The starting design is an antibody Fv that sits with all six CDR loops against a largely loop-built surface of its target, an ATP-binding protein from Pseudomonadota. All the structures and outcomes here come from computation, and none from experiment.

Target sequence: MIKNSLLAFLLIPGVALADAHGGAAVGTFDIDGQRVLVNAAQMTLYTFDKDDGATSSCYDGCAGSWPPVLAEAGAALPEGFALTERRDGTRQVTYNGQPLYLWAGDSAPGEMTGDGVGGVWHVAKP

Starting design: VH: EVQLEQSGAELMKPGASVKISCKATGYTSTSREIEWIKQRPGHSLEWIGEILSTSGKTYYNEKVKGKVTFTADASSNTAYMQLSSLTSEDSAVYYCARWYDDNQYWGQGTTLTVSS VL: DIELTQSPATLSVTPGDSVSLSCRASQSVFDLVHWYQQKSHESPRLLIKYASDRESGIPSRFSGSGSGTDFTLSINSVETEDFGVYFCQQFFDFPYTFGGGTKLDIK

The two are predicted to dock like this:
Amino acid sequence: MIKNSLLAFLLIPGVALADAHGGAAVGTFDIDGQRVLVNAAQMTLYTFDKDDGATSSCYDGCAGSWPPVLAEAGAALPEGFALTERRDGTRQVTYNGQPLYLWAGDSAPGEMTGDGVGGVWHVAKP
Amino acid sequence: EVQLEQSGAELMKPGASVKISCKATGYTSTSREIEWIKQRPGHSLEWIGEILSTSGKTYYNEKVKGKVTFTADASSNTAYMQLSSLTSEDSAVYYCARWYDDNQYWGQGTTLTVSS
Amino acid sequence: DIELTQSPATLSVTPGDSVSLSCRASQSVFDLVHWYQQKSHESPRLLIKYASDRESGIPSRFSGSGSGTDFTLSINSVETEDFGVYFCQQFFDFPYTFGGGTKLDIK
Repeated sequence: MIKNSLLAFLLIPGVALADAHGGAAVGTFDIDGQRVLVNAAQMTLYTFDKDDGATSSCYDGCAGSWPPVLAEAGAALPEGFALTERRDGTRQVTYNGQPLYLWAGDSAPGEMTGDGVGGVWHVAKP
Repeated sequence: EVQLEQSGAELMKPGASVKISCKATGYTSTSREIEWIKQRPGHSLEWIGEILSTSGKTYYNEKVKGKVTFTADASSNTAYMQLSSLTSEDSAVYYCARWYDDNQYWGQGTTLTVSS
Repeated sequence: DIELTQSPATLSVTPGDSVSLSCRASQSVFDLVHWYQQKSHESPRLLIKYASDRESGIPSRFSGSGSGTDFTLSINSVETEDFGVYFCQQFFDFPYTFGGGTKLDIK
């Protein structure tokens, strides 16, 4: 076969379809008997007690350790998820009105090492 | 510019209660915490706890549970720390500190002296 | 409680010297450490956030590094205004705790 067989690798369809369905591709996953919120890479998502409703208060070094979960305006999101605007005009995914974050201390899917950090970070649950 | 102004020095007797205030000016109210820090002469800084100004949720150092109470009045941008059942161990400078847009601001400190 | 051990307790230097102040945590706190400066009869002043992020208005001669258990505050070319006490603080777990401080003296 000519170069066309290499194009088949570009059609790993599961990844492309997931992106088209979810925008930021957020959802739920079962980790150790707990239902938790995850991103497309199945990395655990977290909420921050110091946020004011849907308004994030996590910027600079905070956002370096706890990257916000971002999506484009108009992204199709599952029920319970929405968008809030950050100070720089990017849009952060919320769940039930709470902004969502990753934790830089998690290195692989299924890790939840951010739970309870600082006493104010919590695994996000449906 | 954000400024935190604390109430003045207090001279108290053992067993009394005192309420220290921390007023923020120069900022519109957003979700921000107020932290309280104790420093006795010759000692390091000791975190007492914090209050989240929007939710009113409080977090206390376990060592001070039952001794301190945090409150906040959003309409005046003022946070309060009440210390009860005062002892000489409570003699210290007390600071408030507050975070706005990932920057931190400190009050000038309130000196509390407890003597019999 | 997470203990922070600062060393040395006192550091005597001449203006223009470069110095490093150490902070060691009793367990991993990731990069969740702040550094403070306190001059005599003043409130503490935040210098470094999240181990390495300089606070707005802090001179570039201050820098922080480290993660996990070992943290360093570096002052490149100490100036006379830098003398005072330096504290590290962890905010990884309640209660948040401070180190005992390093006093930076002129000598």

H: marks the binder's heavy chain and L: its light chain, and residues without a prefix belong to the target. Numbering runs sequentially along each chain, without an antibody scheme.

The heavy chain meets charged residues. H:Glu33 and H:Glu50 form salt bridges with Lys50, H:Lys57 with Asp49, and H:Asp101 with Arg87. The light chain covers Trp103, the Val117 to Gly119 loop and the helical stretch around Gly61 and Ser65, largely with aromatic side chains. Each variant is compared with the parent sequence, the best design up to that point.

Is L:Y96F predicted to improve binding, or is it a liability? It's a liability. In CDR-L3, L:Tyr96 rests against Gly118 and hydrogen-bonds to its backbone. Phenylalanine keeps the ring contact but has no hydroxyl to make that bond, which probably explains the loss. L:Asp53 also comes near the like-charged Asp60. Glycine has no side chain, so its backbone is the only polar partner it offers.

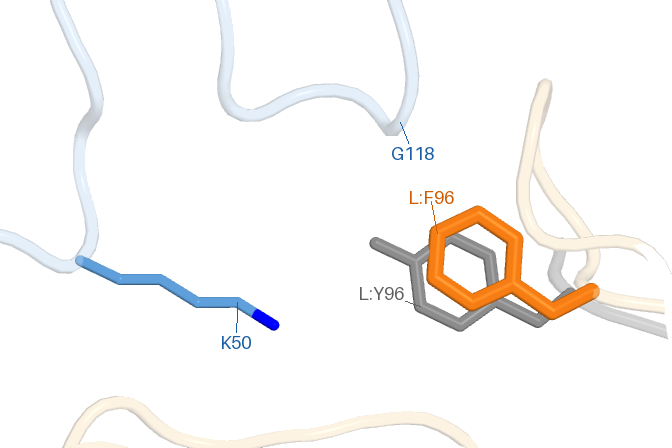
L:Y96F beside Lys50 and Gly118, with the old side chain gray, the new one orange and target residues blue. The close-ups each come from a single predicted structure, whose polar contacts are dashed; the text goes by what most predictions agree on, which may be fewer bonds.

True or false: H:T30K + L:Y50S + L:F94H strengthens predicted binding. False; it gets far weaker, and the complex cannot be modelled reliably. In the parent, H:Thr30 only grazes Asp52, L:Tyr50 in CDR-L2 covers Gly61, Cys62 and Ser65, and L:Phe94 in CDR-L3 lies over Gly118 and Gly119. Shrinking one ring to serine and making another polar may remove too much packing, but we cannot apportion the blame.

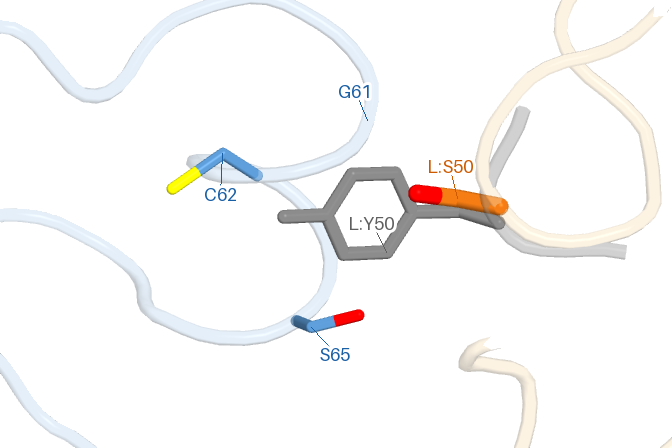
L:Y50S with Gly61, Cys62 and Ser65.

Is H:D101N + H:D102L + L:Y96F expected to keep, gain or lose binding? It is likely to lose a great deal, and no trustworthy placement emerges. The edits neutralize both CDR-H3 aspartates: H:Asp101, which pairs with Arg87, and H:Asp102, which lies against Tyr59 and Asp60. L:Y96F is costly alone, so the deeper loss suggests that this loop benefits from negative charge near Arg87.

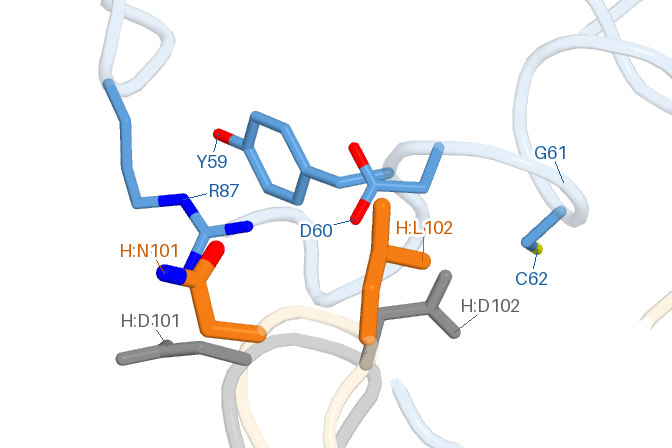
H:D101N and H:D102L laid onto the parent's pose, with Tyr59, Asp60 and Arg87.

Does H:D102E + L:D31F + L:L32F help or harm modelled binding? It harms it badly. H:Glu102 reaches Arg87 for a salt bridge, though it stays near Asp60. In CDR-L1, L:Phe31 gives up the hydrogen bond to Ser65 and finds no lasting partner. L:Phe32 spreads beyond leucine's contact with Trp103 to Ser65, Trp66 and Val117, while L:Tyr50 loses touch with Ser65. The added bulk may crowd this corner; more contact need not mean a better fit.

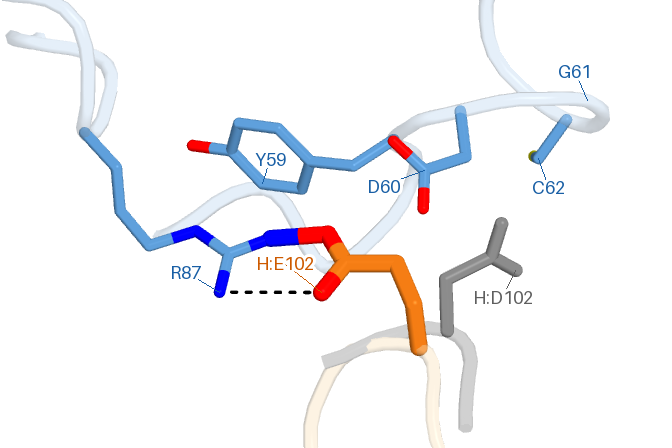
H:D102E with Tyr59, Asp60 and Arg87.

Should we expect H:T54R to improve binding, or to be a liability? Neither; it's about neutral. H:Thr54 in CDR-H2 touches Asp52, and arginine adds a salt bridge to that contact. Pairing the charges may barely repay the cost of shedding water and ordering a long side chain. L:Asp53 again approaches Asp60, so that approach does not always accompany a loss. Threonine stays.

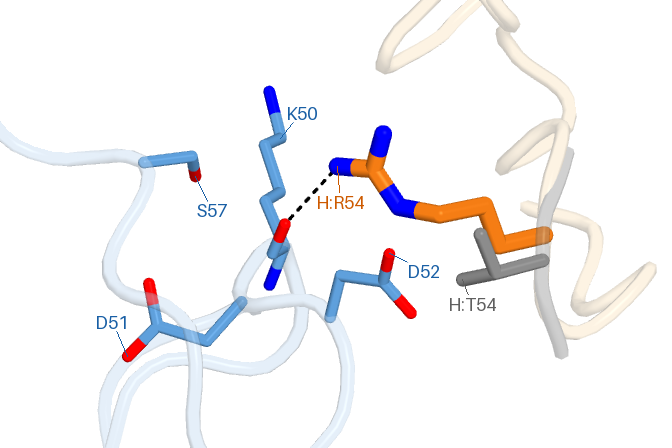
H:T54R with Asp51, Asp52 and Ser57.

True or false: H:T30I + L:F30T + L:F92A strengthens computed binding. False; binding gets weaker. H:Ile30 loses threonine's faint touch on Asp52. L:Thr30 in CDR-L1 still meets Trp103 but no longer reaches Gly105. L:Ala92 in CDR-L3 keeps the backbone hydrogen bond to Gly118, which needs no particular side chain, but loses contact with Val117. Reduced cover of this hydrophobic patch is a plausible cause, though no edit is isolated.

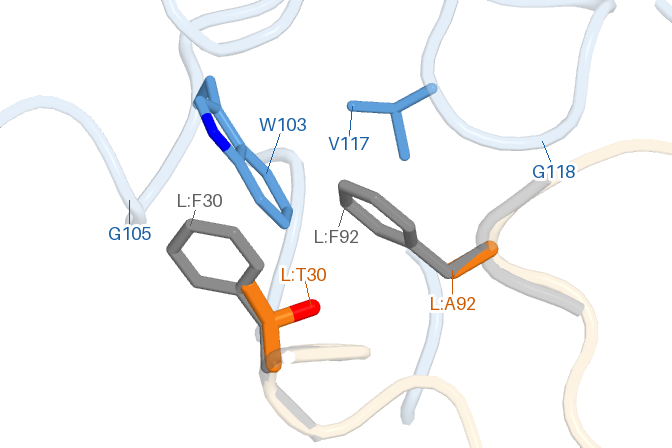
L:F30T and L:F92A with Trp103, Gly105, Val117 and Gly118.

What is the forecast for L:F94L: binding kept, gained or lost? Likely gained, and this variant becomes the parent sequence. Leucine lies over Gly118 and Gly119 just as phenylalanine does, and elsewhere H:Arg32 acquires a hydrogen bond to Ser57. The local contacts don't explain the gain. Perhaps a smaller hydrophobic side chain settles more easily against the glycine backbone.

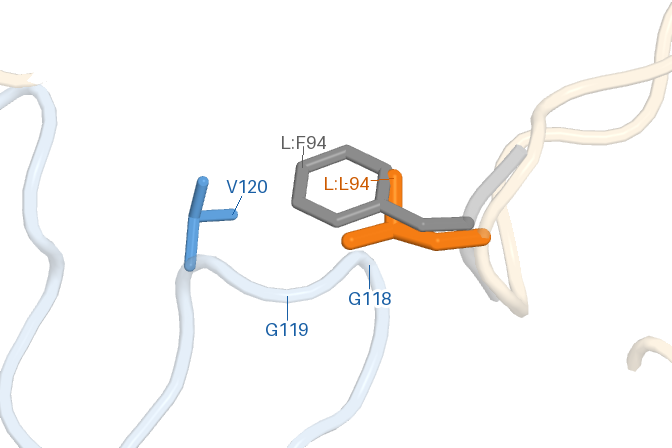
L:F94L with Gly118, Gly119 and Val120.

Plainly, does H:R32K + H:N103R + L:D93K help or harm predicted binding? Neither, really, so the parent stands. In CDR-H1, H:Lys32 trades arginine's hydrogen bond and packing at Ser57 for contact with Asp52. H:103 has no lasting target contact as either residue, and L:93 only brushes Gly118 before and after. These positions seem tolerant, and the Ser57 bond looks dispensable.

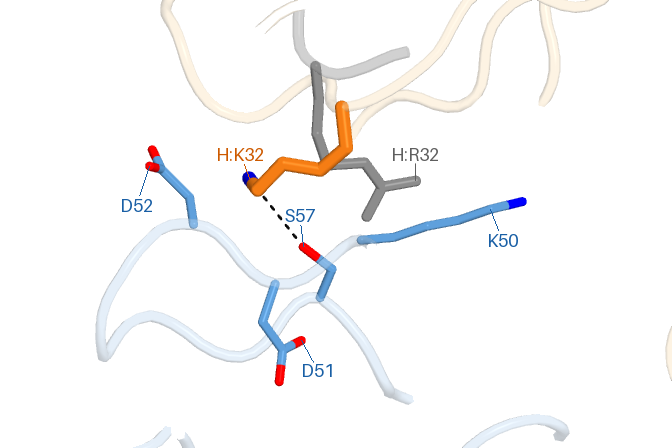
H:R32K with Asp52 and Ser57.

Does H:Y59L + L:L32I + L:D93S improve binding in the prediction, or is it a liability? It's a liability. H:Tyr59 in CDR-H2 hydrogen-bonds to Asp49 and leans on Val120, whereas leucine only skims Gly118 to Val120. H:Lys57 gains a bond to the Gly119 backbone. L:Ile32 still meets Trp103, and L:Ser93 remains marginal. The lost tyrosine is the leading suspect, although isoleucine's different branching could contribute.

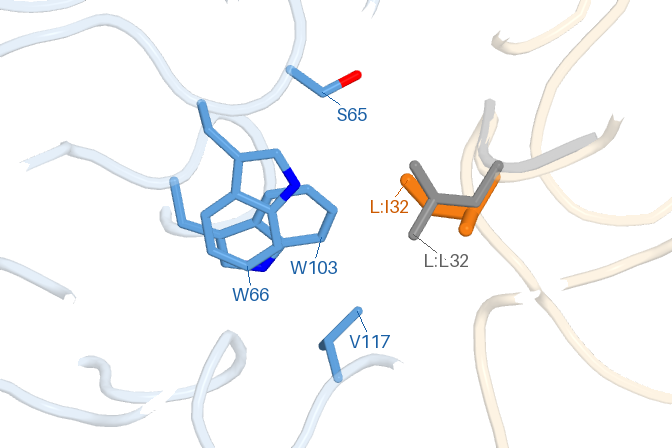
L:L32I with Ser65, Trp66, Trp103 and Val117.

True or false: H:R32K + H:E33D + L:F91I is predicted to strengthen binding. False; binding is essentially unchanged, and the edits are not kept. H:Lys32 leaves Ser57 without settling on another partner. The shorter H:Asp33 still touches Lys50 but loses the salt bridge, and L:91 in CDR-L3 hardly meets Gly118 with either side chain. The bridge seems expendable, perhaps because H:Glu50 also pairs with Lys50.

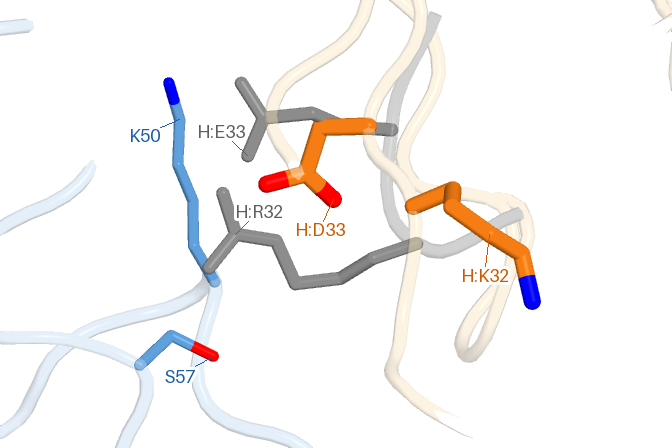
H:R32K and H:E33D with Lys50 and Ser57.

Would you expect H:E33D + L:D31K + L:F92Y to keep, gain or lose binding? It is likely to gain, and all three edits enter the parent sequence. H:Asp33 again touches Lys50 without a salt bridge. L:Lys31 gives up aspartate's hydrogen bond and only brushes Ser65. L:Tyr92 preserves the Val117 contact and the backbone bond to Gly118. These contacts offer no explanation for the gain. Reversing the charge at L:31 might suit a target surface rich in aspartates, but that is conjecture.

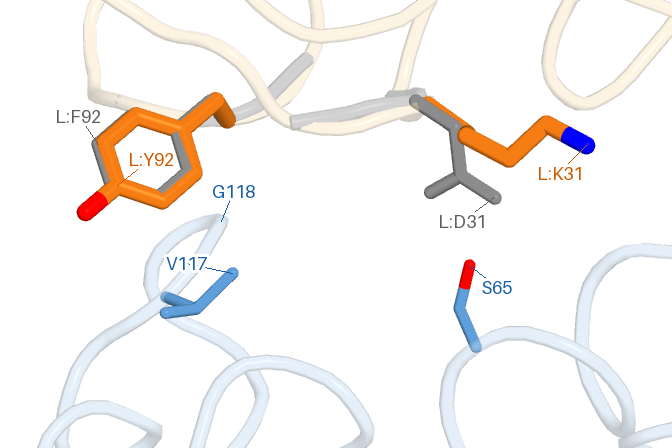
L:D31K and L:F92Y with Ser65, Val117 and Gly118.

Is H:D33S + H:L52V + L:Y96R computed to help binding or harm it? It harms it severely. H:Ser33 touches Lys50 but carries no charge. In CDR-H2, H:Val52 keeps leucine's contact with Lys50 and loses Asp49, while H:Tyr59 gains contact with Gly119. L:Arg96 still bonds to the Gly118 backbone, but loses the ring's packing and brings positive charge near Lys50. Removing an acid and adding a base around the same lysine probably makes its surroundings repulsive.

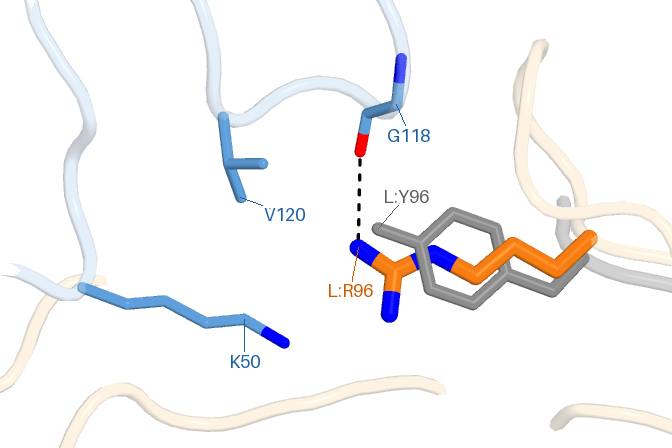
L:Y96R with Lys50, Gly118 and Val120.

Is H:D33Q + H:K57N + L:Y92D a predicted improvement or a liability? A large liability, and the binder shifts on the target. H:Gln33 loses hold of Lys50, H:Asn57 in CDR-H2 forfeits the salt bridge to Asp49, and L:Asp92 scarcely reaches Val117 and lacks the backbone bond to Gly118. Both chains lose anchors together, and some of these losses may follow from the shift itself.

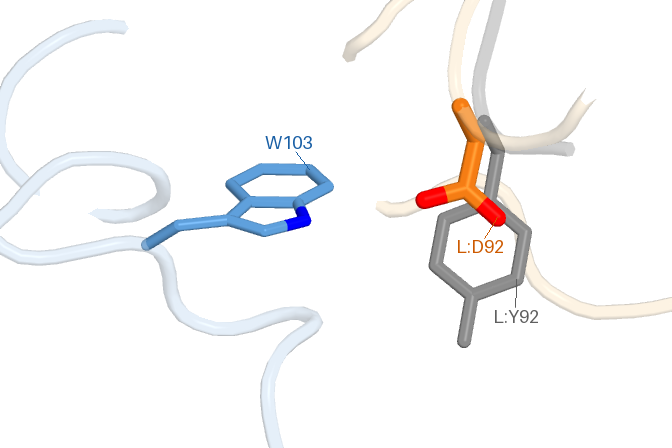
L:Y92D near Trp103, with the parent binder laid onto the variant's pose.

True or false: H:D33Q alone strengthens modelled binding. False; binding gets weaker. Glutamine keeps the contact with Lys50 and even adds a hydrogen bond. Since glutamate and aspartate both serve here, we can infer that negative charge near the lysine matters, with or without a direct salt bridge. The milder loss also suggests that the other edits contribute to the previous variant's large drop.

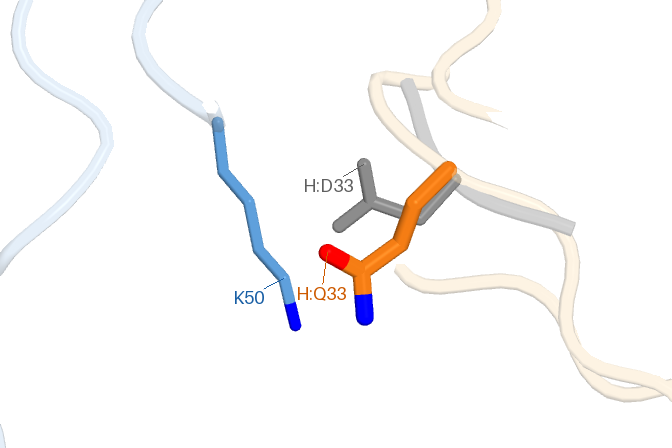
H:D33Q with Lys50.

Is L:Y92F expected to keep, gain or lose binding? It is likely to keep it, and tyrosine stays. Either ring meets Val117, and the backbone bond to Gly118 persists. This hydroxyl appears dispensable, unlike that of L:Tyr96. The earlier gain therefore probably owes more to L:D31K, H:E33D or their combination than to L:F92Y.

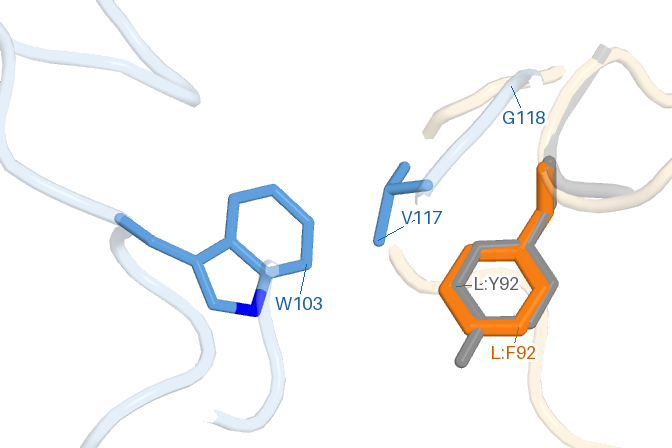
L:Y92F with Trp103, Val117 and Gly118.

Does H:L52F + H:D102N + L:D53N help or harm the binding we predict? It harms it. H:Phe52 adds Val120 to leucine's contacts with Asp49 and Lys50, but H:Thr54 loses Asp52. In this parent, H:Asp102 forms a salt bridge with Arg87 despite lying near Asp60; asparagine loses both the attraction and the repulsion, and rests on Tyr59. L:Asn53 in CDR-L2 keeps the bond to the Gly61 backbone and adds packing there. The lost bridge or crowding by the new ring could be responsible.

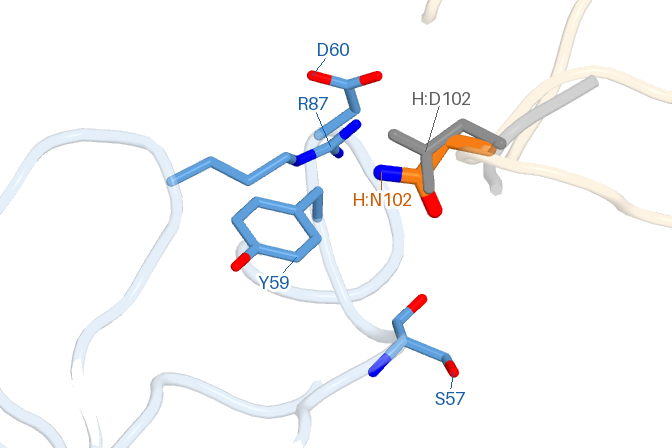
H:D102N with Tyr59, Asp60 and Arg87.

The best design overall carries H:E33D + L:D31K + L:F92Y + L:F94L. It is predicted to bind far better than the starting design, with a confidently modelled interface.

Final design: VH: EVQLEQSGAELMKPGASVKISCKATGYTSTSRDIEWIKQRPGHSLEWIGEILSTSGKTYYNEKVKGKVTFTADASSNTAYMQLSSLTSEDSAVYYCARWYDDNQYWGQGTTLTVSS VL: DIELTQSPATLSVTPGDSVSLSCRASQSVFKLVHWYQQKSHESPRLLIKYASDRESGIPSRFSGSGSGTDFTLSINSVETEDFGVYFCQQFYDLPYTFGGGTKLDIK

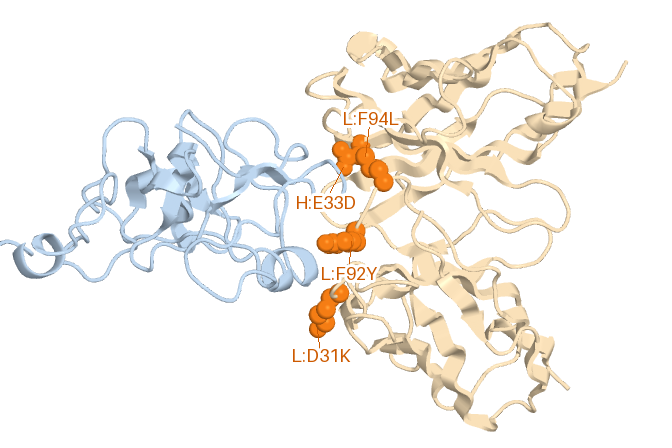
The whole final complex, with the target pale blue, the binder pale orange and side chains that differ from the start as orange spheres.

So what does this target want? On the heavy chain, the predictions favor complementary charge: acids at H:33 and H:50 for Lys50, lysine at H:57 for Asp49, and aspartates at H:101 and H:102 for Arg87, with H:Leu52 and H:Tyr59 packing around Asp49. On the light chain they favor rings at L:30 for Trp103, L:50 for Gly61 and Cys62, and L:92 for Val117. The glycine loop suits leucine at L:94 and a hydrogen-bonding tyrosine at L:96. Lysine at L:31 comes with a gain, though it is never tested alone.

The predictions argue against neutralizing H:33 or removing the L:96 hydroxyl, both shown by single edits. Combined edits also warn against positive charge near Lys50, stripping the CDR-H3 acids, shrinking the contacting rings to alanine, serine or threonine, and adding bulk at L:31 and L:32 together. An extra salt bridge or hydrogen bond is no guarantee of better predicted binding.